# Designing a small binder for the edge of a dihydrofolate reductase sheet

A cysteine sits at the heart of this site, on a strand whose backbone is free to pair with another protein. Beside it, aromatic and aliphatic side chains form a patch bordered by a helix. The target is dihydrofolate reductase from an unclassified Bacteroidota bacterium.

Target sequence: MQISIIVAMGIDNVIGYKNQLLCNMPADLKHFKNLTTNHHIIMGRKTFESIGKALPNRTNIILSHSLTNNDYERDDNIVVFDNINKAIKFANKNNENELFIIGGGEIYKSAIDLADKLYITKIENNFEGDTYFPLIDYSKWKLVCESFFSRDEKNNFNYSFSLYNKITNFGRS

Starting binder, 64 residues: MSTLSGNIFEAEYYDEKSKSWGYAYVDFDGFESFEEIEKFFSEEALKLIKEAWEKYLERKKAEQ

Computed backbone of the complex, before any changes:
Amino acid sequence: MQISIIVAMGIDNVIGYKNQLLCNMPADLKHFKNLTTNHHIIMGRKTFESIGKALPNRTNIILSHSLTNNDYERDDNIVVFDNINKAIKFANKNNENELFIIGGGEIYKSAIDLADKLYITKIENNFEGDTYFPLIDYSKWKLVCESFFSRDEKNNFNYSFSLYNKITNFGRS
Amino acid sequence: MSTLSGNIFEAEYYDEKSKSWGYAYVDFDGFESFEEIEKFFSEEALKLIKEAWEKYLERKKAEQ
């Protein structure tokens, strides 16, 4: 099972402001939907509250010490765990092939060392923010896909989508 | 315009839906299947990438 991080960020790696996502750029939302649909997604409680509902056609895993599965018993696509390793084991037990970690900042910090892939959307704008993605050591990550687009009528900024695979040194001869 | 140089595919293409030019880069050695690549790119880019993937697979078989 692959463990993937997916994140959208501004120029200075800003990901959030006052418990809100920076923006809902249509191209990024489409990219996110295409990658995550029919997969397990992991998020913190604050990210879930910011979204306001479970994302359809995905298994929504919420990390919280205060919420329980009893709070969401009627929601077949919501599951609650108090740590990320339990969420990973659950997804693997359900035959998941690619698990997505979708934020927020605290969840990204705990997940960056576990992840096999990084899906990064870069939005070419200086957003105001108080939450940032952890520093990425790019010597540990290999770029394997990239798309770049100029701004258009629906997308107000230039943007790129990148995929990095974690570089493993084990097994080199 | 597109190029396949060993395992690296690069293309500039016009996206008719957004009416803008896009750029695509793929390192085929980073993938075991085309399905992994397919989820990342739009339909317009995928036409070019799929053709290059088939050529990449043919080269890999010849190098066994």

All structures and binding effects described here come from computation, not experiment.

The binder's third strand pairs with the target through backbone hydrogen bonds: Y23 with target F148, Y25 with E146, and D27 with V144. Binder F31, F40 and F41 gather around the cysteine, C145. Each mutant is built from the incumbent, the best design so far, and compared with it.

## The helix contact and the paired strand

The first mutant, Y23F with K39Y, ranks about level with the starting design, which stays the incumbent. On strand 3, F23 keeps the backbone bond to target F148, which needs no hydroxyl. In the binder's first helix, K39 only grazes the target, whereas Y39 rests on target N34 and L35 and bonds through its backbone to H31. Other contacts are lost, perhaps offsetting these gains.

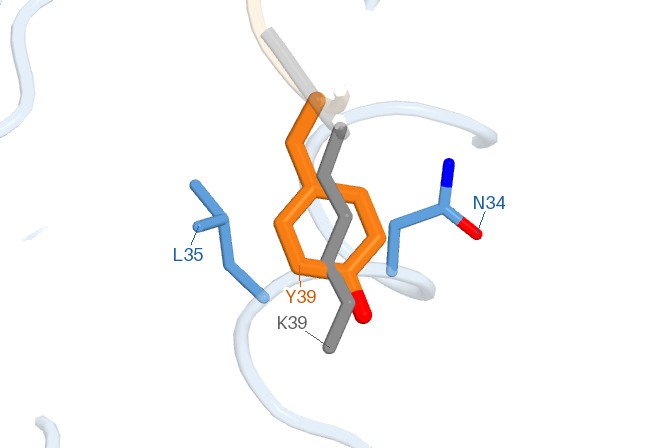
K39Y beside target N34 and L35, with the old binder laid onto the new pose, the old side chain gray, the new one orange and target residues blue. These views use one predicted model apiece and draw its polar contacts as dashes; only those that persist from model to model count as bonds in the text.

K39V with F40L is predicted to bind more weakly. V39 remains as peripheral as the lysine. The neighbouring helix residue, F40, spans target H31, Y119, C145, F161 and L163, among others, but leucine keeps only Y119 and C145. Hydrophobic character alone may not replace a broad ring.

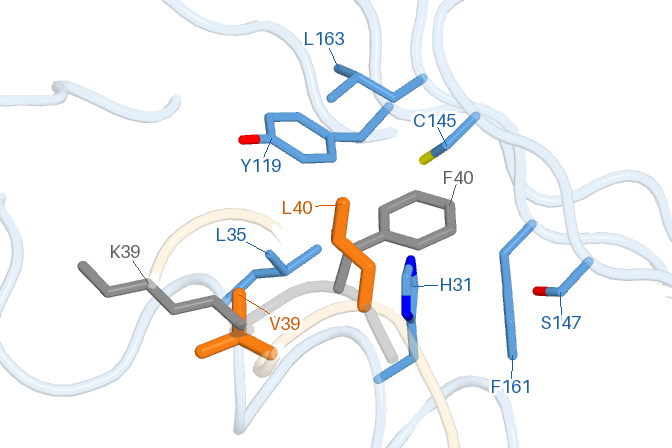
F40L and K39V near target H31, L35, Y119, C145, F161 and L163.

Combining D27R and F40V ranks far worse. On strand 3, D27 forms a salt bridge with target K142; arginine keeps the strand pairing but puts like charges together. V40 reaches only target C145. Repulsion and lost packing could both contribute.

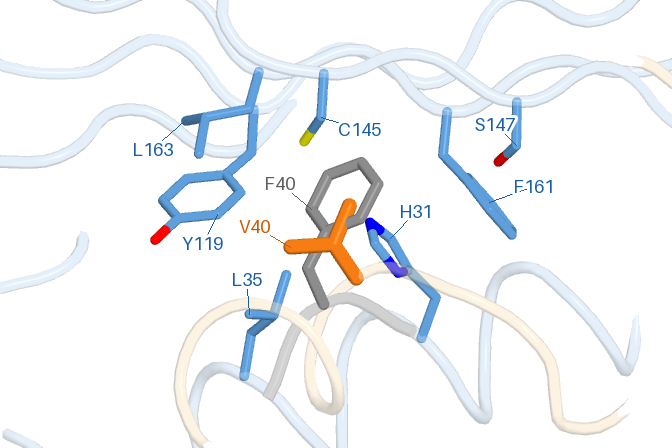
F40V among target H31, Y119, C145, F161 and L163.

S18W with V26F also ranks far worse. Originally, loop residue S18 just brushes target D152, and strand residue V26 lies at the margin of target V144 and C145. The mutant has no reliable pose, so contacts cannot explain the result, though either large ring might crowd its surroundings.

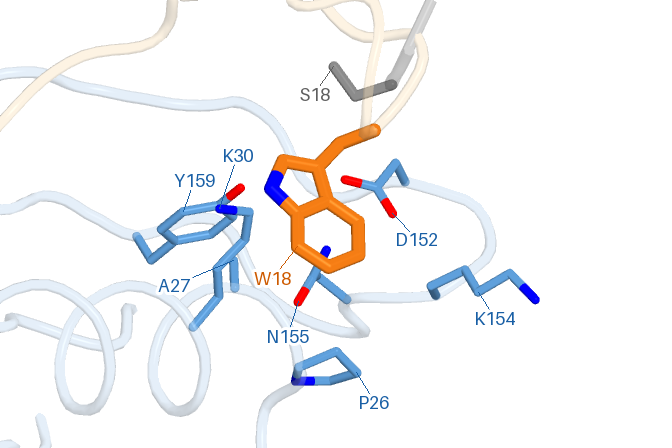
S18W in the vicinity of target D152, K154, N155 and Y159.

The pair D15E and F40K is predicted to bind much more weakly. On strand 2, either acid makes only glancing contact with target F149. K40 touches target Y119 and L163 but gives up the ring's other partners. Placing a charge in this largely nonpolar patch is the likelier cost.

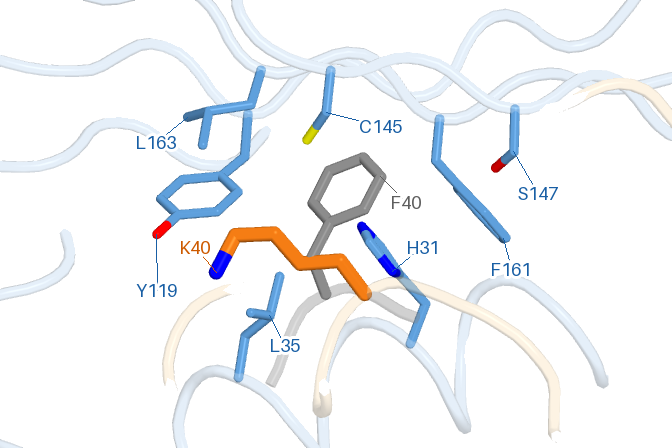
F40K facing target H31, Y119, C145, F161 and L163.

## Strand 3 and the surrounding loops

Y25F with S42N is predicted to bind more tightly and becomes the incumbent. F25 preserves the tyrosine's packing on target L143, V144 and C145 and its backbone bond to E146, suggesting that the hydroxyl is dispensable. In the loop after the helix, S42 had no stable partner, while N42 lies against target F149. Binder W21 and F40 gain backbone bonds to target S150 and S147, respectively, although F40 sheds some packing. Neither mutation can be credited alone.

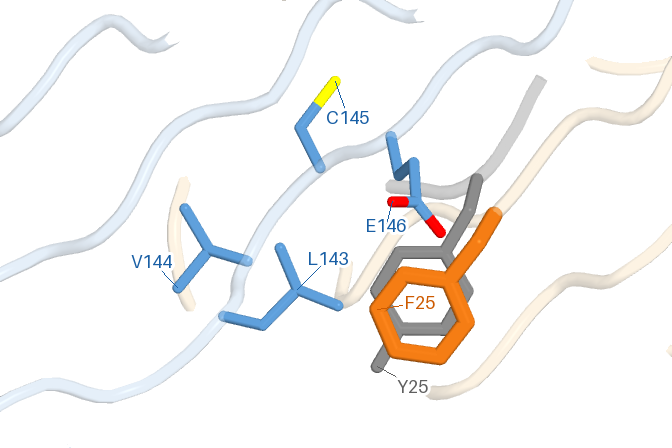
Y25F alongside target L143, V144, C145 and E146.

Against this incumbent, V26F with F40W ranks far worse. V26 had been skimming target V144 and F40 occupying the nonpolar patch, but the mutant cannot be placed with confidence. Tryptophan may be too large. However, both mutants carrying V26F lack a dependable pose, so the strand mutation is also suspect.

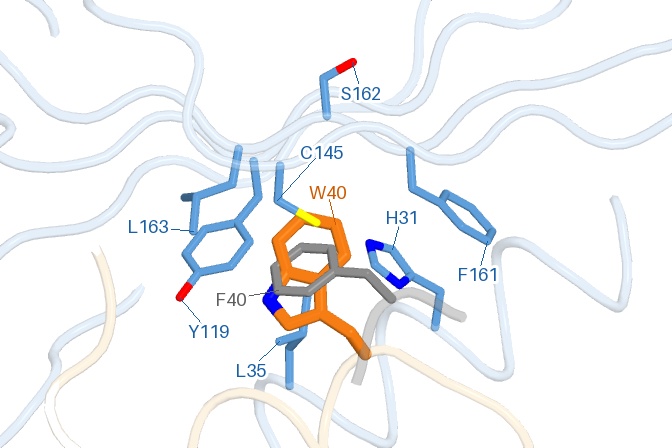
F40W near target H31, Y119, C145, F161 and L163.

Weaker binding is predicted for W21S with N42Y. On strand 3, S21 loses the backbone bond that W21 made to target S150. Y42 leaves target F149 to pack on H31 and N34, hydrogen bonding to H31, while binder F40 loses its bond to target S147. The new contacts apparently do not repay those surrendered.

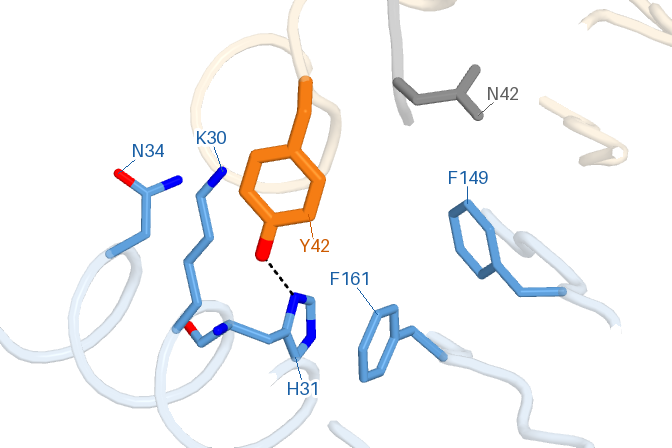
N42Y amid target H31, N34, F149 and F161.

G22N with F41M ranks worse too. Strand residue G22 scarcely meets the target, whereas N22 touches target F149 and bonds to the backbone of S150; binder W21 loses its own bond there. In the loop, F41 covers target C145, E146 and S147, but methionine retains only S147. A flat ring may cover this stretch better than a flexible chain.

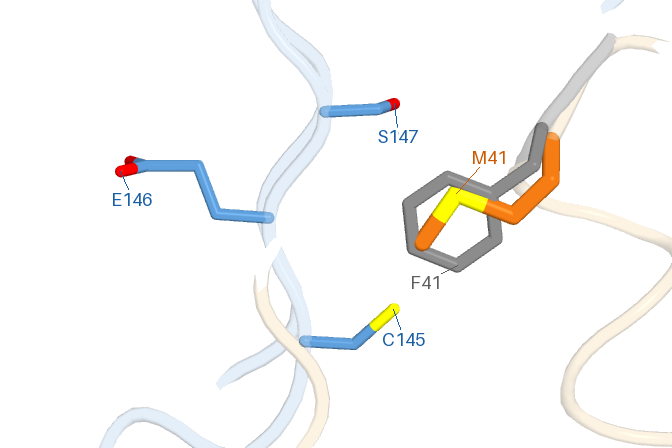
F41M next to target C145, E146 and S147.

G30W and F40V together are predicted to bind far more weakly. Loop residue G30 hardly contacts the target, while W30 spreads over target K142, V144, N165 and R172. V40 again keeps only target C145. Both mutants containing F40V fare very poorly, which suggests that extra contact at the rim cannot replace the central ring.

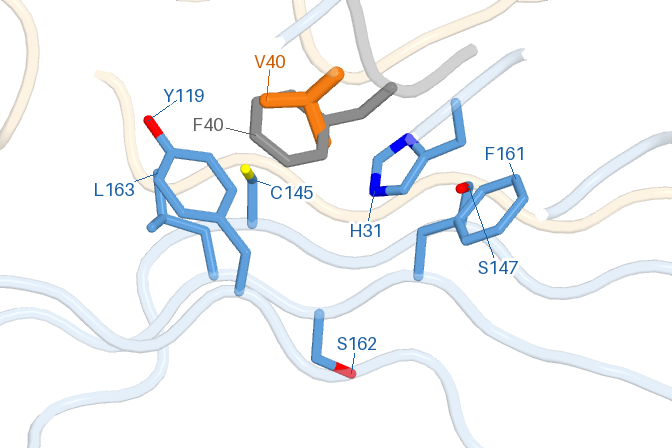
F40V opposite target H31, Y119, C145, F161 and L163.

Next, F31E with F41G ranks far worse. In the incumbent, loop residue F31 packs against target V144, C145 and L163, and F41 also covers C145. No trustworthy pose emerges for the mutant. Trading one ring for a charge and deleting the other plausibly strips away too much hydrophobic contact.

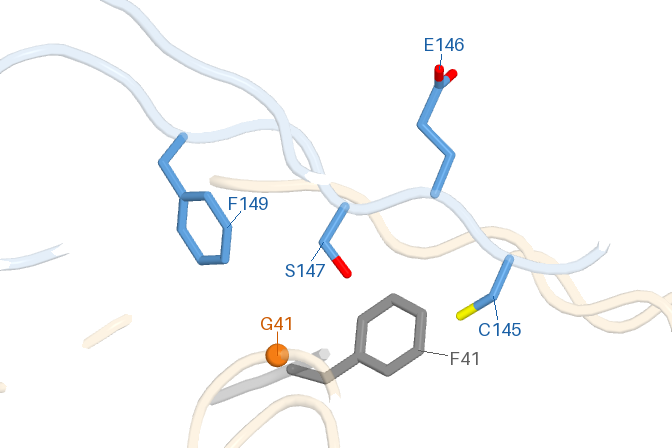
F41G by target C145, E146, S147 and F149.

For Y23W with F25M, the prediction is weaker binding. Both strand positions keep their backbone bonds. W23 loses the packing that Y23 makes on target F148 in the incumbent, while M25 touches the same target residues as F25. The lost packing or methionine's flexibility may matter, but the contacts do not settle which.

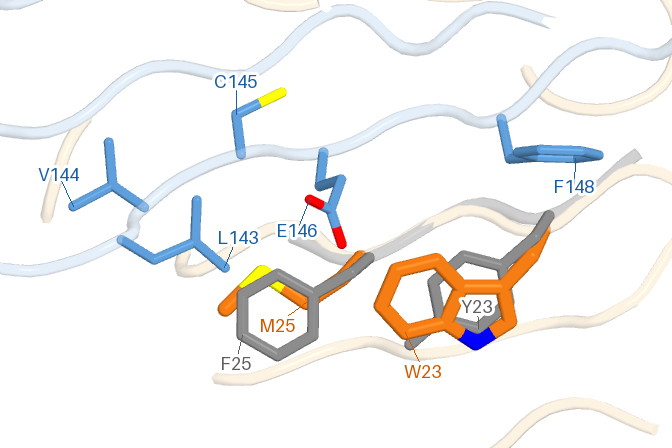
F25M and Y23W along target L143, V144, C145, E146 and F148.

## The rim of the site

S18A with K39P ranks better and takes over as the incumbent. S18 has no steady partner by this stage, whereas A18 nestles against target S150. P39 keeps the lysine's contact with target L35 and adds a backbone bond to H31, and binder F40 regains target F161. The hydrogen bond to target S150 passes from binder W21 to S20. Proline may hold the local backbone in a useful shape, though its effect is not separated from alanine's.

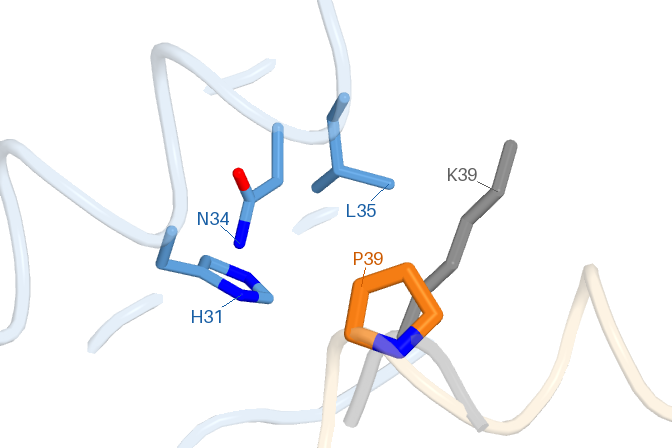
K39P beside target H31, N34 and L35.

Adding S20N and G30A is predicted to tighten binding, and both are carried forward. On strand 3, N20 keeps serine's hydrogen bond to target S150 and also packs against it, while binder W21 recovers its backbone bond there. A30 turns glycine's faint contact with target V144 into steady packing. These small additions seem to fill out the rim without disturbing the centre.

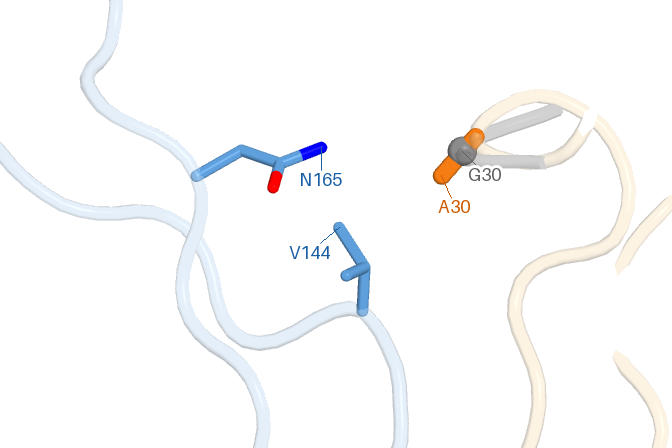
G30A near target V144 and N165.

## Around target V144 and K142

F25H with D27G ranks worse. The strand pairing survives, but H25 loses phenylalanine's packing along target L143 to E146, and G27 loses both the salt bridge to target K142 and the packing on V144. Backbone bonds alone appear unable to make up for these side chains.

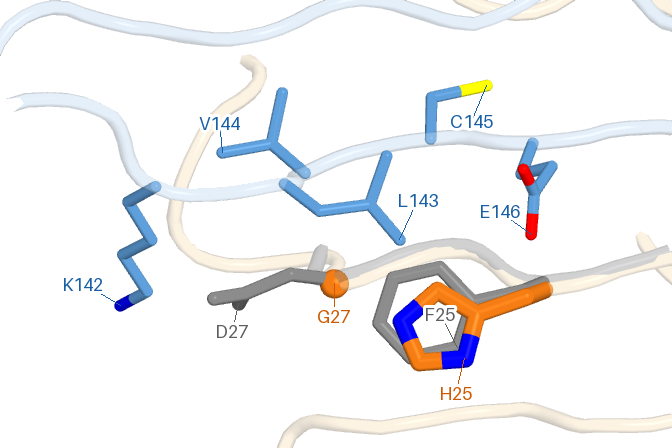
F25H and D27G across from target K142, L143, V144, C145 and E146.

D27E with F31K is predicted to bind much more weakly. E27 retains the salt bridge to target K142 but no longer packs on V144. K31 makes no lasting contact where phenylalanine covered target V144, C145 and L163, and binder F25 and A30 also come away from V144. With the charge pair intact, lost hydrophobic packing is the more plausible cause.

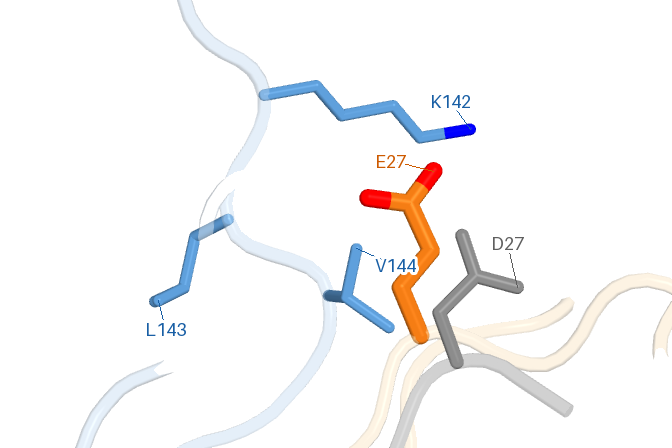
D27E beside target K142, L143 and V144.

## The whole interface

The best design carries S18A, S20N, Y25F, G30A, K39P and S42N. It ranks far better than the starting binder, and its interface is predicted with confidence.

Final sequence: MSTLSGNIFEAEYYDEKAKNWGYAFVDFDAFESFEEIEPFFNEEALKLIKEAWEKYLERKKAEQ

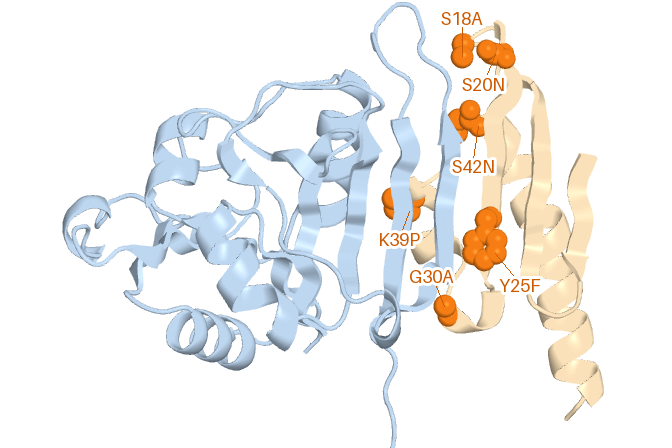
The final complex, with the target pale blue, the binder pale orange and side chains that differ from the start shown as orange spheres.

The predictions favor a binder that extends the target's sheet through positions 23, 25 and 27 and covers the surface around target C145 with phenylalanines at 25, 31, 40 and 41. F40 reaches furthest across the patch formed by target Y119, F161 and L163, and every mutant replacing it ranks worse, though each also carries another mutation. Position 27 suits an acid facing target K142, and position 23 accepts tyrosine or phenylalanine.

At the rim, the favored side chains are modest in size: alanine at 18 and asparagine at 20 against target S150, alanine at 30 against V144, proline at 39 against L35, and asparagine at 42 against F149. The predictions argue against charges at 31 or 40, a positive residue at 27, smaller replacements for the central rings and, more tentatively, bulky additions at 18, 26 or 30.